The target was an LTXXQ motif family protein from Piscirickettsiaceae, possibly just one domain of it. The site was mostly helical, combining hydrophobic side chains with several lysines and arginines, and took in some neighboring loops. All effects on binding were computed rather than measured, as were the structures.

Target sequence: MRKPFIHAVLGAALLSASSQVMANETGVCKAVVPTAQAIRATLHANYLPNFIPMIVNSEKELNLTAEQCRTFNKFRSEKAVKGKQLIEKINKMEQESRVMALQGESLEVIKQRHAKIAELREKLVEGKMKCHQFVKKVLSAEQYAKLVKEIYPQMRTKAMEIINVK

Starting minibinder, 69 residues: MIKVDKYTKKQIIMIYFNADPEIQRQIIRQFIKLVNDPDVSSKDKKELIKLIRRFLGLGDDDDDDFDFF

Each variant carried one swap in the binder and was compared with the baseline, the best design up to that point.

## Variant 1: F17M

F17M had no predicted effect on binding. In the binder's first helix, F17 lay against target P34, A38, I39, T42, N50 and P53. Methionine kept P34, I39 and T42, and its backbone hydrogen-bonded to N50, so a flexible hydrophobe seemed an adequate substitute for the ring.

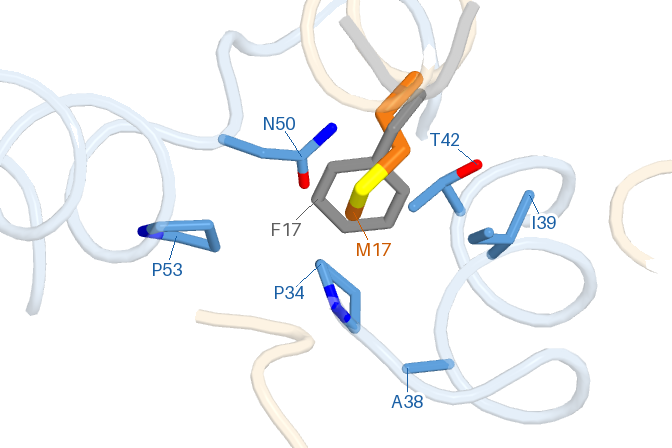
F17M beside target P34, I39, T42 and N50, with the old side chain gray, the new one orange and target residues blue. Here and below, any dashes link polar atoms that lie close in one sampled model; the text goes by what most predictions agree on, which may be fewer bonds.

## Variant 2: Q30K

With Q30K included, the binder was predicted to outbind the baseline. Q30, in the second helix, touched target I163 and hydrogen-bonded to the V165 backbone. Lysine did both and also leaned against V165, probably because its longer carbon chain could cover more greasy surface while still ending in a donor. Q30K was carried forward.

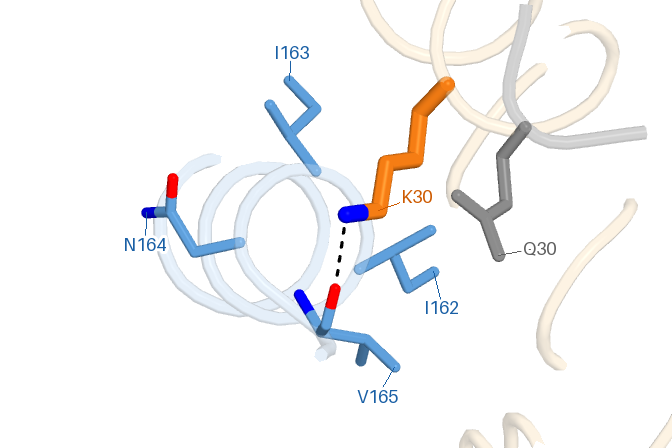
Q30K with target I162, I163, N164 and V165.

## Variant 3: L58F

One would expect the L58F variant to bind about as tightly as the baseline. This binder loop position only grazed target A36 and R40 with either side chain, so the ring apparently found nothing to fill.

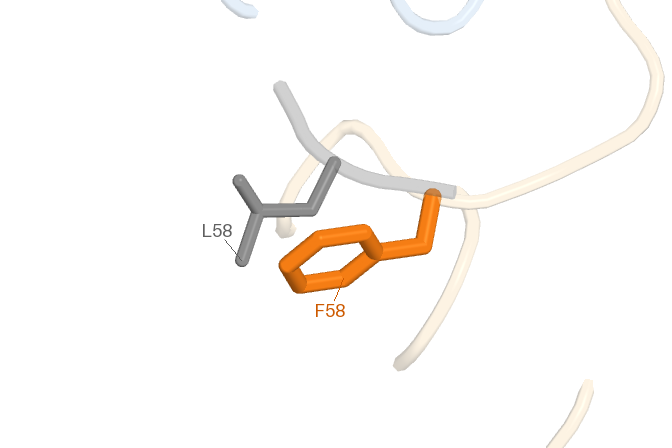
L58F, with no target residue close enough to draw.

## Variant 4: L58V

The L58V variant tied with the baseline on predicted affinity. Valine gave up the faint contact with target R40 and still brushed A36. With larger and smaller residues both tolerated, size seemed unimportant here.

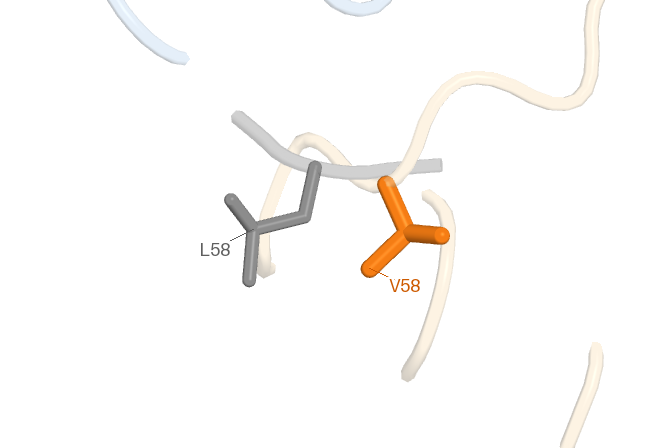
L58V, with no target residue near enough to show.

## Variant 5: F68M

F68M left the modelled interaction undisturbed. Near the end of the binder's tail, neither side chain held a steady target contact in this comparison. F68 did touch the target in other models, so its placement was uncertain.

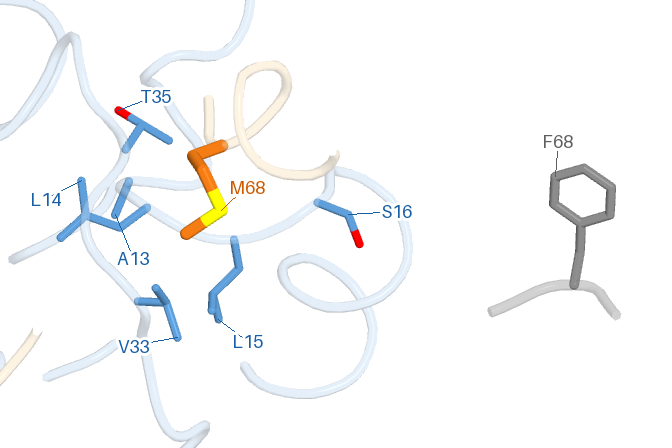
F68M near target L14, L15, V33 and T35, with the old binder laid onto the new pose.

## Variant 6: K30F

K30F was computed to be unfavorable. Phenylalanine kept the binder's contacts with target I163 and V165 and added I162, but could not hydrogen-bond to the V165 backbone. Glutamine and lysine both made that bond, suggesting that a donor was worth more here than extra hydrophobic contact.

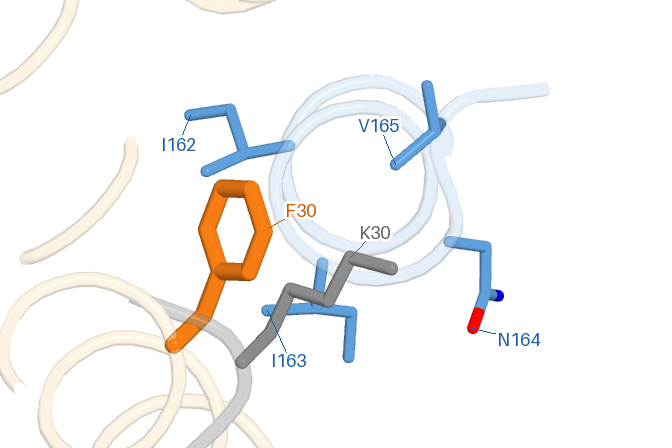
K30F against target I162, I163 and V165.

## Variant 7: D5L

With D5L, the binder was predicted to outbind the baseline by a large margin. D5, in the binder's opening loop, had no stable target contact, whereas leucine settled against V165. Replacing a charge with a hydrophobe beside nonpolar surface plausibly explained the gain, although distant contacts shifted too, with binder F55 picking up target I39. D5L joined Q30K in the baseline.

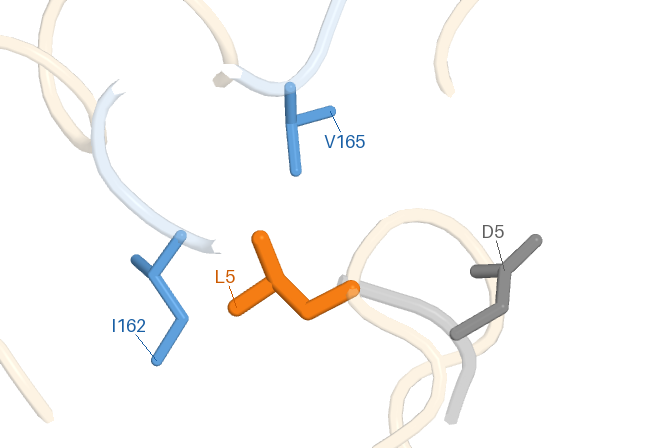
D5L beside target I162 and V165.

## Variant 8: Q26M

Q26M would be expected to bind about as tightly as the baseline. From the second helix, glutamine and methionine both rested on target I163, and making that contact with a greasier side chain brought no evident benefit.

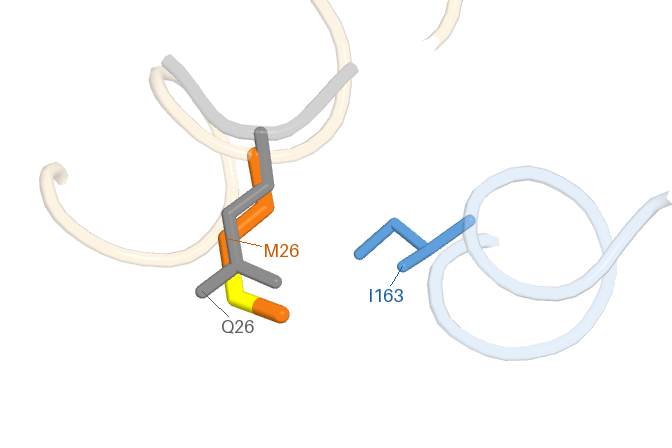
Q26M next to target I163.

## Variant 9: D64G

Against the baseline, the D64G variant won on predicted affinity. D64, in the acidic tail, merely skimmed target T35, and glycine just brushed V33 and T35. The telling change was next door, where binder D65 gained backbone-to-backbone hydrogen bonds with V33 and T35. Glycine's flexibility may have let the tail lie along that stretch. D64G was kept alongside D5L/Q30K.

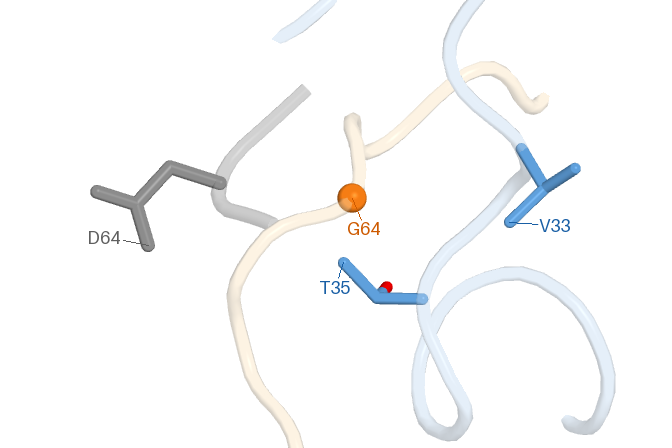
D64G by target V33 and T35, with the old binder overlaid on the new pose.

## Variant 10: K10R

The predicted interaction was essentially unchanged by K10R. In the first helix, K10 touched target V33 and hydrogen-bonded to N57. Arginine kept V33 and bonded to the A31 backbone instead, apparently an even trade.

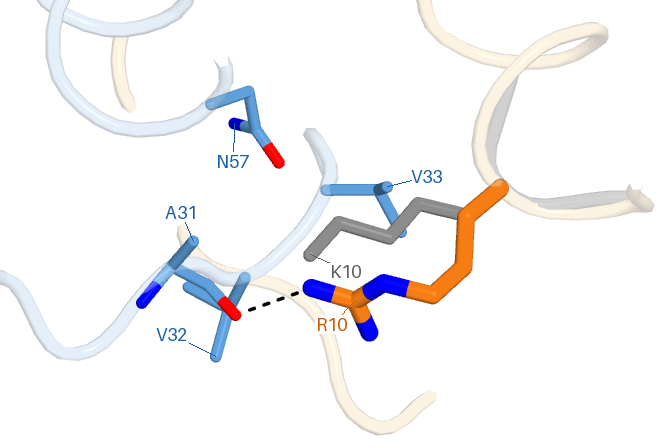
K10R among target A31, V32, V33 and N57.

## Variant 11: D65E

D65E was neutral for modelled binding. Binder D65 touched target V32 and formed a salt bridge with R76. Glutamate lost V32, still touched R76, and moved its salt bridge to the target's own K30. The backbone bonds to V33 and T35 survived, which may be why little changed.

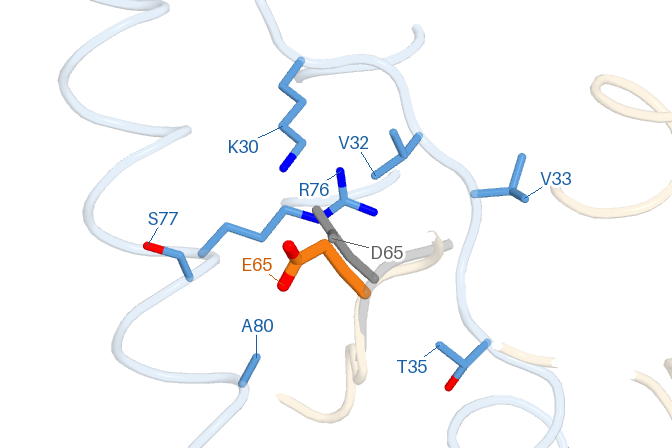
D65E with target K30, V33, T35 and R76.

## Variant 12: D20L

With D20L, the binder was predicted to fall far short of the baseline. D20, in the loop between the first two helices, formed a salt bridge with target R156, which leucine cannot do. The variant could not be placed reliably on the target, so its contacts were unknown, but losing that charge pair was the likely cause. D20 stayed.

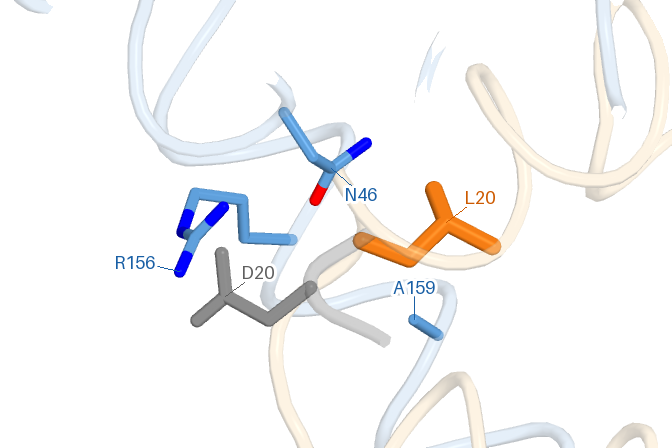
D20L near target N46, R156 and A159, with the variant laid onto the earlier design's pose.

## Variant 13: F69Y

One would expect F69Y to match the baseline's affinity. The binder's last residue, F69, lay against target G83, G127, K128 and C131. Tyrosine kept C131 but shifted to F75, K79 and A80, with a backbone hydrogen bond to F51. The tail's tip seemed to have more than one comparable resting place.

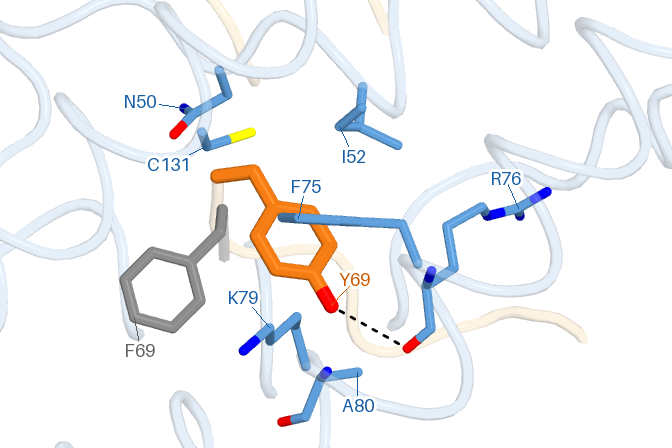
F69Y among target F75, K79, A80 and C131.

## Variant 14: Q26T

The Q26T variant drew level with the baseline on computed affinity. Threonine still reached target I163, as glutamine and methionine had, so this contact appeared to tolerate varied length and polarity.

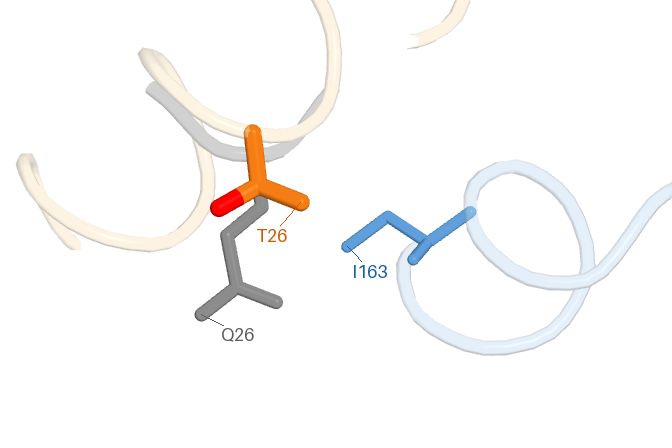
Q26T beside target I163.

## Variant 15: D65N

D65N did not noticeably alter the predicted interaction. Asparagine lost the V32 contact and the salt bridge to target R76, though it still touched R76 and kept the backbone bonds to V33 and T35. Together with D65E, this suggested that charge was dispensable here and the main chain did the work.

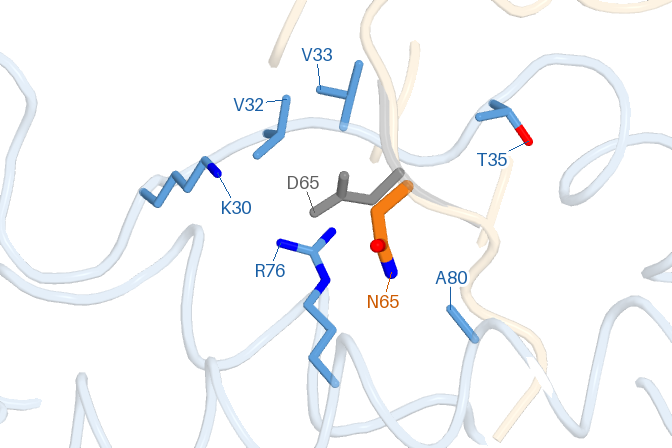
D65N with target V32, V33, T35 and R76.

## Variant 16: G59K

G59K had no appreciable effect on predicted binding. G59, in the loop after the third helix, made no lasting target contact, and lysine only grazed A36, leaving its charge without a partner on the target.

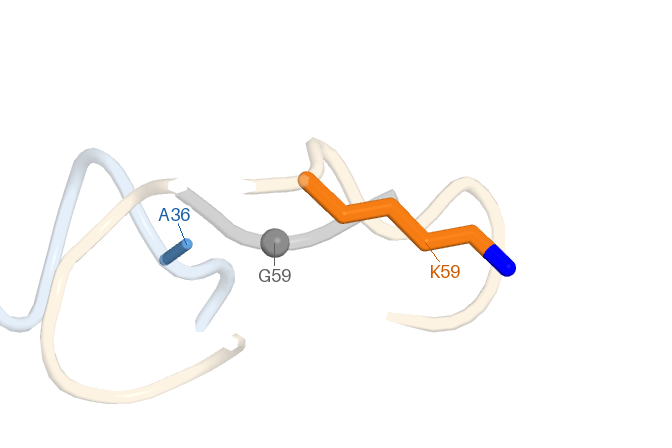
G59K near target A36.

## Variant 17: L34P

A binder carrying L34P was predicted to underperform the baseline. L34, in the second helix, had only a glancing contact with target V165, and proline had no steady one. Elsewhere, binder M14 lost target N57, while Y16 and F55 lost I39. Proline lacks the backbone NH a helix needs, so distortion of the binder seemed the likelier cause.

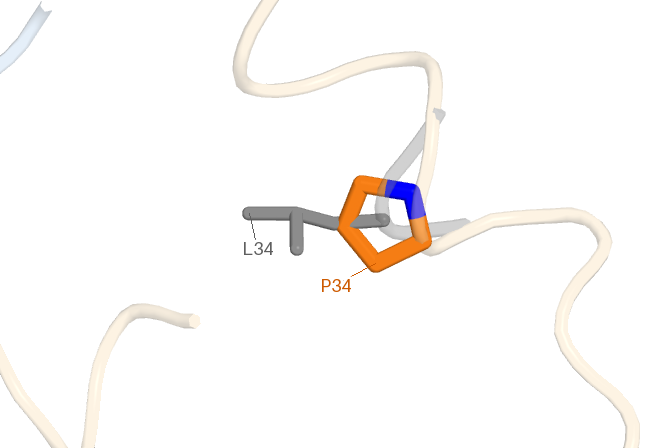
L34P, with the old binder laid onto the new pose and no target residue close enough to draw.

## Variant 18: F31L

F31L would be expected to bind about as well as the baseline. F31, in the second helix, rested against target I162. Leucine lost that contact, but binder I12 picked it up, perhaps compensating.

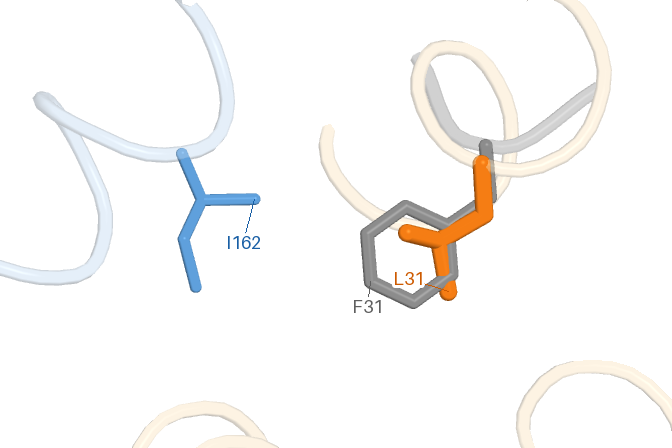
F31L next to target I162.

## Variant 19: I13K

Against the baseline, the I13K variant lost on predicted affinity. I13, in the first helix, sat against target V33, whereas lysine only brushed V33 and P34, and neighboring binder M14 lost target N57. A charged, flexible side chain was probably a poor match for this nonpolar patch.

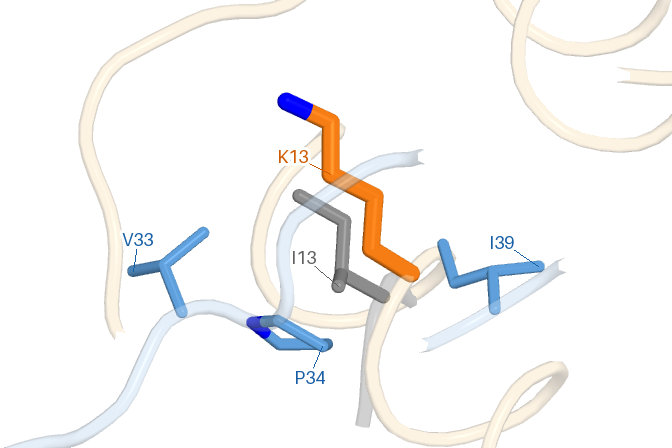
I13K with target V33, P34 and I39.

## The resulting design

The best design overall was D5L/Q30K/D64G. It was predicted to bind far better than the starting design, with a confidently modelled interface.

Final sequence: MIKVLKYTKKQIIMIYFNADPEIQRQIIRKFIKLVNDPDVSSKDKKELIKLIRRFLGLGDDDDGDFDFF

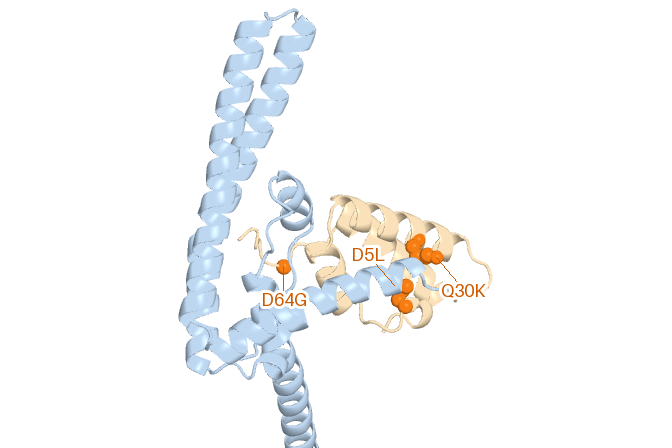
The final complex, with the target pale blue, the binder pale orange and side chains that differ from the start as orange spheres.

## What this target wants

The predictions favored hydrophobic cover for two parts of the target. Binder I13, M14, Y16, F17 and F55 covered the surface around V33, P34, I39 and P53, while L5, I15, I23, I27 and F31 covered the stretch from K158 to V165. Within those groups, the swaps supported leucine at 5 and isoleucine at 13, with some latitude at 17 and 31. The rest were seen in contact but never varied.

Among polar contacts, the models favored aspartate at binder position 20, facing target R156, and a long hydrogen-bond donor such as lysine at 30, reaching the backbone around V165. In the tail they favored glycine at 64, with the backbone of 65 paired to target V33 and T35. The tail's phenylalanines lay around target I87, L124 and K128, though swaps at 68 and 69 were tolerated, as were those tried at 10, 26, 58, 59 and 65.

The predictions argued against a charged residue at 5 or 13, a hydrophobe in place of the acid at 20 or the donor at 30, and proline at 34 in the second helix.